# Minibinder design against a Halomonas putative DNA-binding domain-containing protein

The binder covered a surface made of helices and neighbouring loops, where nonpolar side chains lay close to charged ones. The target was a putative DNA-binding domain-containing protein from Halomonas, possibly just one domain of it, and the binder had 94 residues. All structures and outcomes here came from computational prediction, and real binding may differ.

Target sequence: MSQLANWQKRFIDAIQQPGDAATDLGQRSGLDVYRNNIRTSLIEALAEAYPHTRQLLGERFFSGLANAYVQQTPPTDPRLNRYGANLAEQLDSLPSLNRYRFVADICRLERARLEVSHADEASALTVEQLATIDIESRHVAPVPASRCIHCRYDVEALWQSLEQGAPAAGLGDSGAGYWLAVRHHDRVRLTRLDGTAARLYRALDSESAFGDIFENLLTELDSTQVLGMALGNLIALGALRDATALSNDH

Starting binder sequence: SGEGVVITQALLDLLADMYNLLKDLGAKKQAEQVEKIFDKVADEGADAATMDELYLLKRILNSHEGEKKEERRKELLAIVLVFIEPFEFYDQNN

Predicted complex (target, then binder):
Amino acid sequence: MSQLANWQKRFIDAIQQPGDAATDLGQRSGLDVYRNNIRTSLIEALAEAYPHTRQLLGERFFSGLANAYVQQTPPTDPRLNRYGANLAEQLDSLPSLNRYRFVADICRLERARLEVSHADEASALTVEQLATIDIESRHVAPVPASRCIHCRYDVEALWQSLEQGAPAAGLGDSGAGYWLAVRHHDRVRLTRLDGTAARLYRALDSESAFGDIFENLLTELDSTQVLGMALGNLIALGALRDATALSNDH
Amino acid sequence: SGEGVVITQALLDLLADMYNLLKDLGAKKQAEQVEKIFDKVADEGADAATMDELYLLKRILNSHEGEKKEERRKELLAIVLVFIEPFEFYDQNN
């Protein structure tokens, strides 16, 4: 049994085992203390991961949401910063929030920021390298420390007001769109992508030569200049890496 | 500075919809109980609705089971349960 499978089994067993009557009468086993510490750590991990979602929902409602999440969603990874990755989907399931689905967009941006902050390092392509390499023959992929996020609402002003600790702003008029979260120069940035840059980012495939991907996208866009600017913008953001397999990779 | 603004608005929406349902059902006294909770929440935010008041909303909706507007009643009940579900562990067996 793998270390992860063993840890999963011990965790599930610990949170599903109720105390007995002797435990309820003032005796506590080491297992009861262990169960309470695990639950508390998971709830704290959720609260730490989602400060803006917590601000929008308030502490009481968020605490209830976190408790429900912990009861229904056993952790699959011992790293607590990965816990709660699908909280936005839980928010989308709540009928009380049917008219407030933009909260899940904020939640997804917070998740992406957290994931990007903990992602592996990789050297990003630079604008200088773009001028000197034959990029059409390279295999280009997103850096591990980037995420592209679909938001159903124009949450830009809302996100900025939450970042500033200001009263929550309303939704903008631009509708759905894509965002990029990226760690570049040791800083995590979240920024809205234009439609062409988002389409390019999402089309990248480390198994295909970039020239083939670029040519396929041109059949839809019919503008080398627009697509080239999108590439330049993604490179300037530090979002892309050269994923070409080296000839000496064993 | 605006904590819980979304959940406060969601709770006000629920309370307004319950008030209208109860008026349509002729439940004037219950509509007045809901209106009092609405006023507290409007003034003080979602947390002004006490646990007892949230359970009262559940009991009010359950007391009209099988009456007119059953689909609407079920919709509002599902929403009430979201507001109280985290606290039901202490009460669901009582």

At the start, the binder's first helix lay against target L56, L57, F61, Y100, F102 and V103, with a salt bridge to R99. Its fourth helix rested on target F61, G64, P95 and S96, and a binder loop met target R60. Each variant was made from the working design, the best so far, and compared with it. Mutated positions always belong to the binder.

## 1. Positions 7 and 82

The mutations were I to D at position 7 and V to M at position 82, and their predicted effect was strongly negative. In the first helix, I7 had packed against target L57 and F61, while V82, in the fourth, had rested on target F61, P95 and S96. The variant could not be placed reliably on the target. Burying a charge or crowding the site with a longer side chain could each explain this, and the two were not separated. Both were dropped.

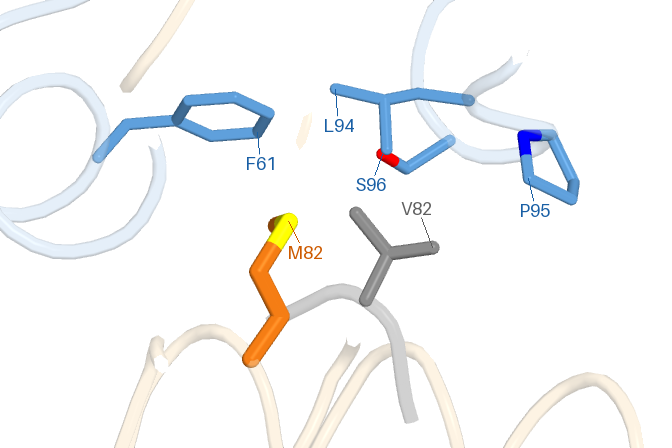
V to M at position 82 beside target F61, L94, P95 and S96, with the old side chain gray, the new one orange and target residues blue. Dashes in these pictures mark polar contacts in a single prediction; a bond that most other predictions lack is treated as absent in the text.

## 2. Positions 2 and 29

With G to N at position 2 and K to E at position 29, the variant ranked better. In the N-terminal loop, G2 had only grazed target Q55. N2 packed against target Q55, P167 and A168 and hydrogen bonded to the backbone of A166 and A168, as an amide side chain is well suited to do. Position 29, in the second helix, had no lasting target contact in either form. The new contacts make N2 the likelier cause, but it was not tested alone. This variant became the working design.

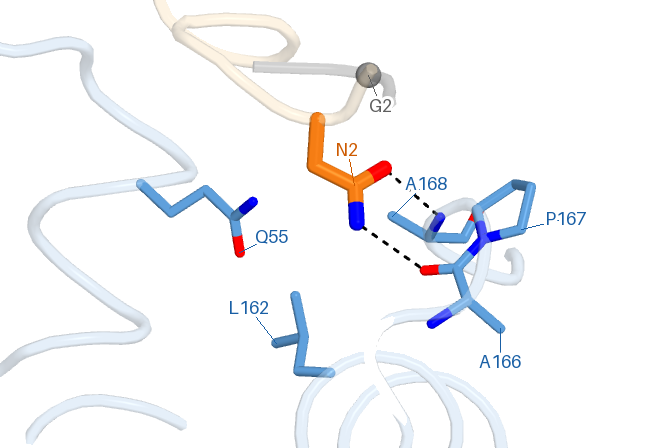
G to N at position 2, with target Q55, L162, A166, P167 and A168.

## 3. Position 13

Computed binding went down sharply with D to T at position 13. From the first helix, D13 had packed against target R99 and Y100, forming a salt bridge with the arginine and a hydrogen bond with the tyrosine. With threonine, no dependable binding arrangement emerged. A neutral, branched side chain cannot pair charges with R99, which probably cost the helix an anchor. D13 stayed.

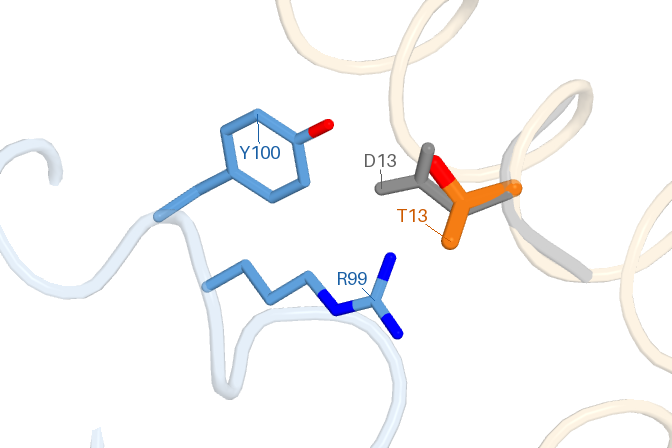
D to T at position 13 near target R99 and Y100, with the variant laid onto the earlier design's pose.

## 4. Positions 10 and 17

This variant combined A to T at position 10 with D to L at position 17, and it ranked far worse. Within the first helix, A10 had sat against target Y100 and D17 had formed a salt bridge with target R99. The binder now docked differently, with T10 on target F11 and L17 on target I38 and S41. Extra bulk beside Y100, loss of the acid or both may have disfavored the original arrangement. Neither mutation was kept.

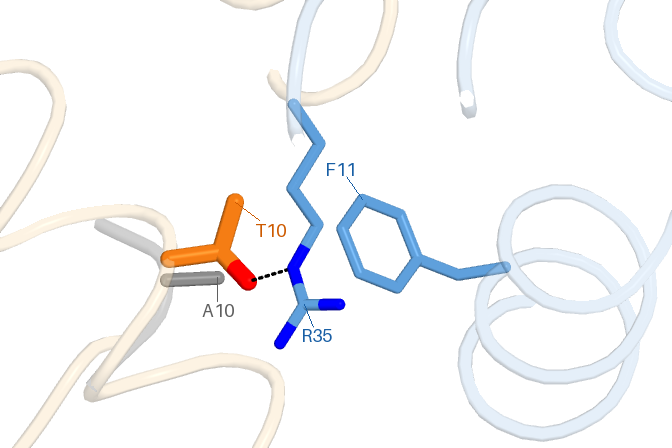
A to T at position 10 with target F11 and R35, the old binder laid onto the new pose.

## 5. Position 6

V to F at position 6 was expected to hurt binding badly. Near the start of the first helix, V6 had nestled among target L56, Y100, F102 and V103, with a backbone hydrogen bond to L56. F6 kept all of this and also reached target L158, while binder Q9 gained a backbone hydrogen bond to Y100. These contacts do not explain the loss, though the ring may have strained a pocket better sized for valine. V6 was retained.

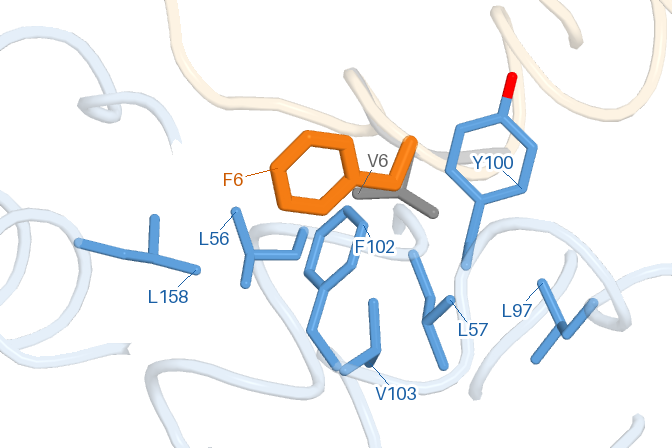
V to F at position 6 among target L56, L57, L97, Y100, F102, V103 and L158.

## 6. Positions 83 and 90

The fourth helix received F to L at position 83 and Y to Q at position 90, giving a variant that was inferior by the score. F83 had covered target F61 and S96, whereas L83 reached only F61. Y90 had packed against target S93, whereas Q90 just brushed target N67. Binder D47 also stopped packing on target R60, although binder Q9 and F89 gained contacts with target Y100 and A68, respectively. Losing broad aromatic surfaces plausibly mattered, but neither position can be singled out. Both mutations were discarded.

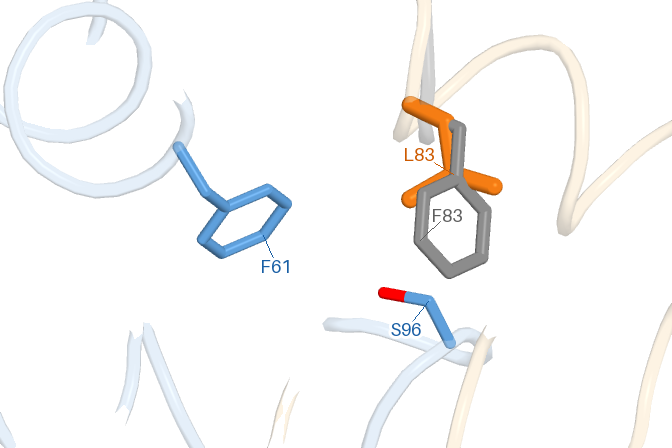
F to L at position 83, with target F61 and S96.

## 7. Position 4

The predicted effect of G to S at position 4 was negative. In the N-terminal loop, G4 had made a backbone hydrogen bond with target Q55. S4 instead bonded to the backbone of target L56 and L57 and packed on L57, and the binder shifted. Binder Q9, F87 and F89 gained contacts, but N2 lost its packing on target Q55 and P167 and its bond to A166. Glycine's small size and flexibility may be what let the loop seat N2, and it remained in place.

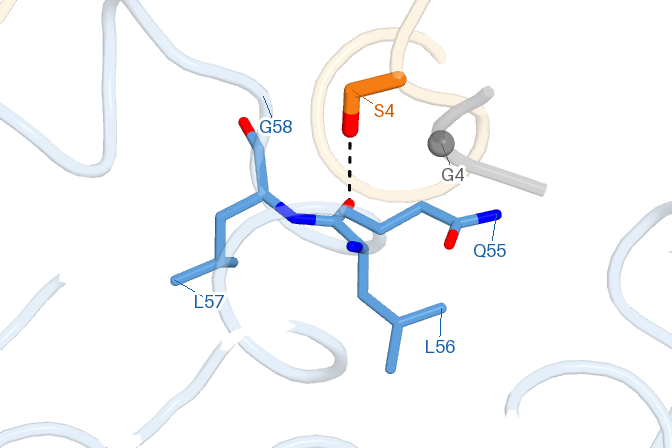
G to S at position 4 alongside target Q55, L56, L57 and G58.

## 8. Position 51

M to F at position 51 left computed binding about the same. M51, in the third helix, had only skimmed target R60, and F51 packed against it. Aromatic rings can lie favorably against arginine, but this added contact brought no evident gain. The working design kept methionine.

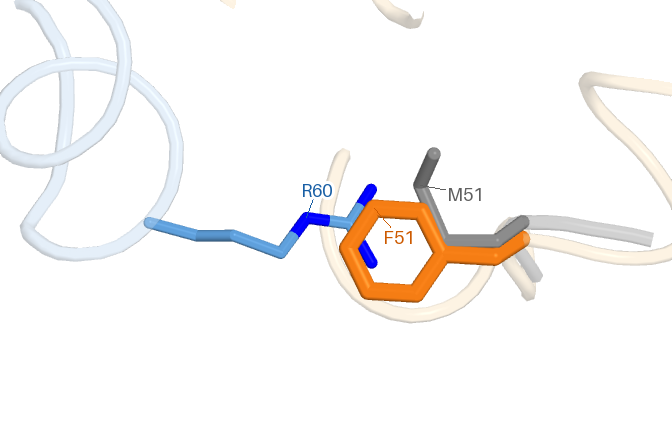
M to F at position 51 next to target R60.

## 9. Position 88

E to N at position 88 made the variant superior by the score. Neither side chain had a persistent target contact from this spot in the fourth helix. Next door, however, binder F87 gained packing on target F61, and binder F89 on target S63 and G64, while the salt bridge between binder D47 and target R60 was lost. The benefit therefore seems indirect, perhaps from letting this end of the helix settle closer. The mutation joined N2 and E29 in the working design.

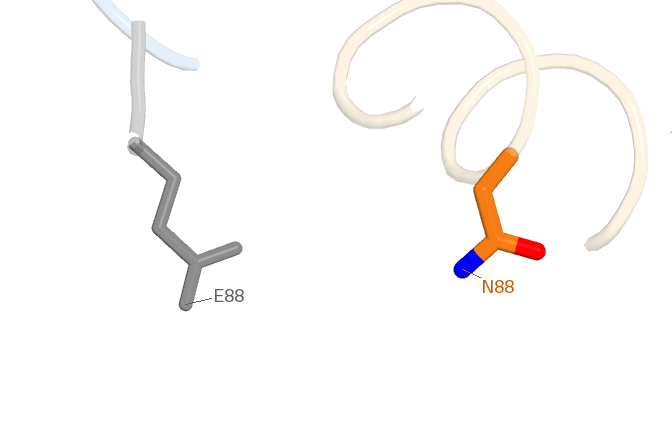
E to N at position 88, with the old binder laid onto the new pose and no target residue near enough to draw.

## 10. Positions 89 and 90

After F to H at position 89 and Y to F at position 90, computed binding went down. These fourth-helix rings had spread over the target, F89 on I43, S63, G64 and N67, and Y90 on E59, R60 and S63. H89 merely grazed target N67 and Q71, and F90 kept no regular contact. Target R60 lost its salt bridge with binder D91 and regained the one with D47, and binder I7 gained a backbone hydrogen bond to target L56. The more polar histidine, the missing tyrosine hydroxyl or both may have loosened the helix end. The pair was not carried forward.

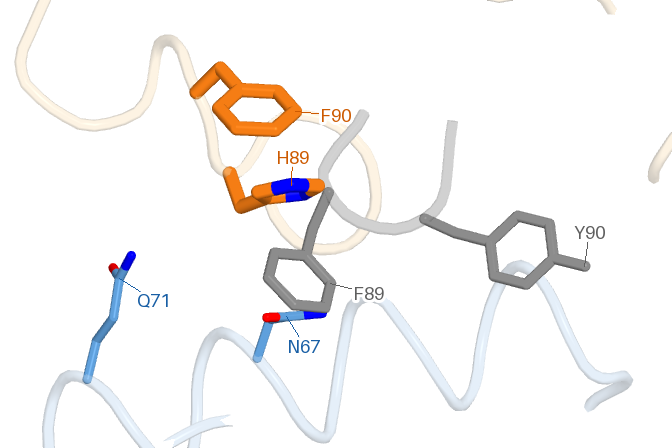
F to H at position 89 and Y to F at position 90 with target N67 and Q71, the old binder laid onto the new pose.

## 11. Position 51

The variant with M to E at position 51 ranked worse. An acid near target R60 might seem attractive, yet E51 did not maintain even methionine's light touch. Binder D47 regained its salt bridge with R60, while binder F87 left target F61 and binder Y90 left target E59 and R60. Since phenylalanine had been tolerated here, a nonpolar residue may help support that nearby aromatic packing. M51 stayed.

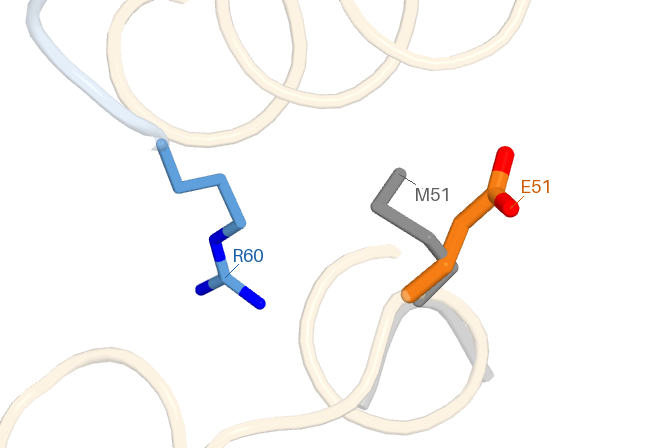
M to E at position 51, with target R60.

## 12. Position 86

P to E at position 86 had essentially no predicted effect. Like proline, the glutamate packed on target F61 and G64 from the fourth helix. It added a hydrogen bond to the backbone of target L65, and binder Q9 gained a backbone bond to target Y100. The cost of partly burying a charge may have offset these gains. Proline was kept.

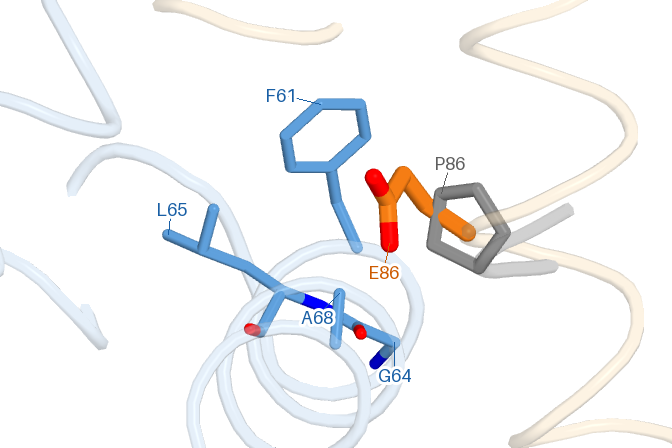
P to E at position 86 near target F61, G64, L65 and A68.

## 13. Position 7

Computed binding fell steeply with I to K at position 7. Isoleucine had packed against target L57 and F61, but with lysine the prediction found no trustworthy placement for the binder. This nonpolar patch probably cannot compensate a buried charge, which would also fit the earlier variant containing D7. The mutation was dropped.

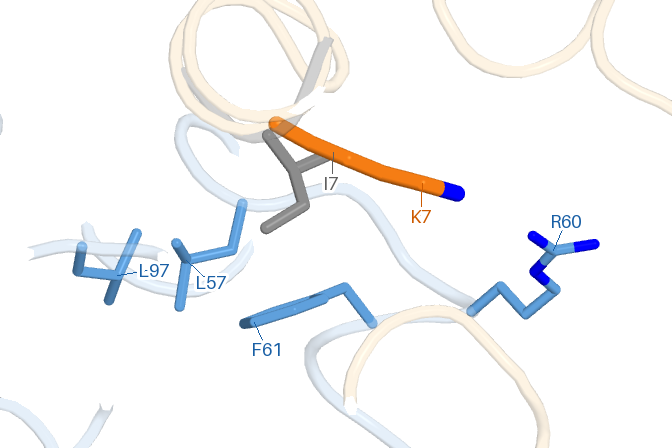
I to K at position 7, with target L57, R60, F61 and L97.

## 14. Position 83

With F to Y at position 83, the ranking hardly moved. Tyrosine covered target F61 and S96 just as phenylalanine had, whereas the earlier leucine had missed S96. The ring apparently supplied the reach, and the hydroxyl was tolerated without benefit. F83 remained.

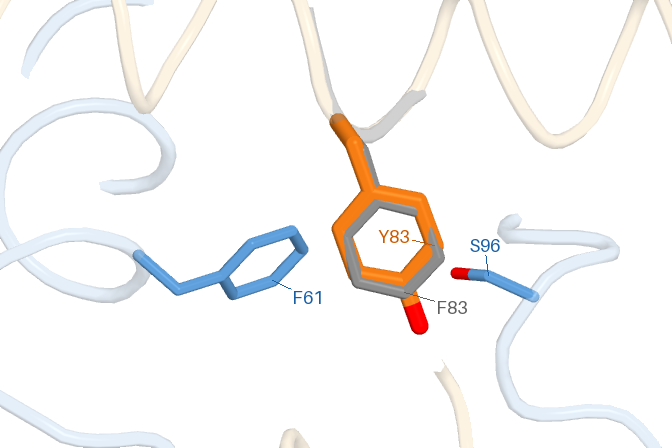
F to Y at position 83 against target F61 and S96.

## 15. Position 17

D to E at position 17 was expected neither to help nor to hurt. The salt bridge from D17 to target R99 gave way to a glancing contact, and binder D13 lost its packing on R99. This suggests that the bridge from position 17 was dispensable, at least while a negative charge stayed nearby. The working design was unchanged.

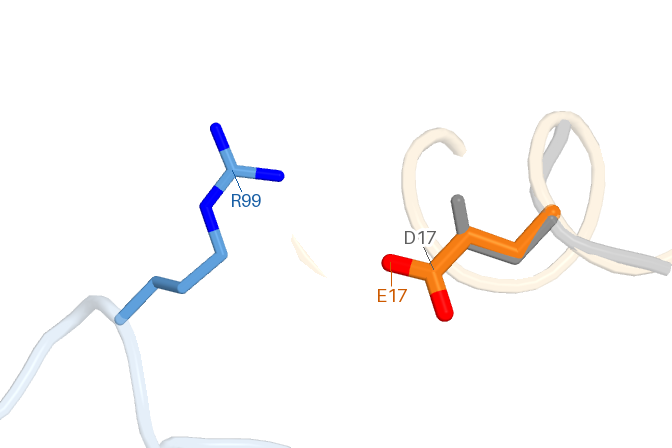
D to E at position 17 beside target R99.

## 16. Position 7

The variant with I to V at position 7 ranked about level with the working design. Valine still packed on target L57 and F61. Set against the charged replacements, this suggests that nonpolar character mattered more than exact length. Isoleucine was retained.

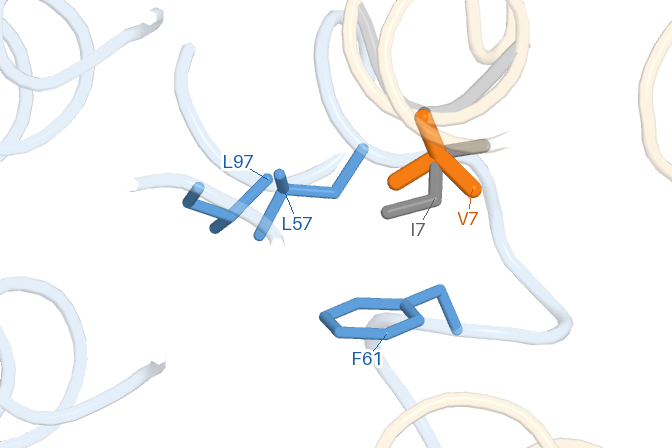
I to V at position 7, with target L57, F61 and L97.

## The resulting design

The best design was variant 9, carrying G to N at position 2, K to E at position 29 and E to N at position 88. It ranked far better than the start, and its interface was predicted with confidence.

Final binder sequence: SNEGVVITQALLDLLADMYNLLKDLGAKEQAEQVEKIFDKVADEGADAATMDELYLLKRILNSHEGEKKEERRKELLAIVLVFIEPFNFYDQNN

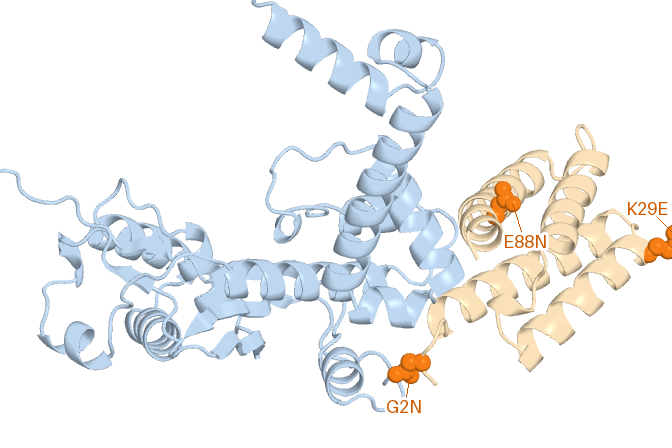
The whole final complex, with the target pale blue, the binder pale orange and side chains that differ from the start as orange spheres.

## What the predictions favor on this target

The predictions favored a closely fitted first helix: valine at binder position 6 among target L56, Y100, F102 and V103, isoleucine or valine at 7 against L57 and F61, and aspartate at 13 facing R99 and Y100. Binder position 17 accepted either acid. In the N-terminal loop, glycine at 4 was preferred, and asparagine at 2, introduced together with E29, reached the target backbone at A166 and A168.

On the fourth helix, the predictions favored aromatic cover, with phenylalanine or tyrosine at 83 and with F87, F89 and Y90 spread over the target surface around R60, F61, S63 and G64. Asparagine at 88 and a nonpolar residue at 51 appeared to support this indirectly.

The changes to avoid, by these predictions, were a large ring at 6, a charge at 7, loss of the acid at 13, serine at 4 and glutamate at 51. The paired replacements at 10 and 17, 83 and 90, and 89 and 90 were also disfavored. Extra contacts alone did not ensure better predicted binding.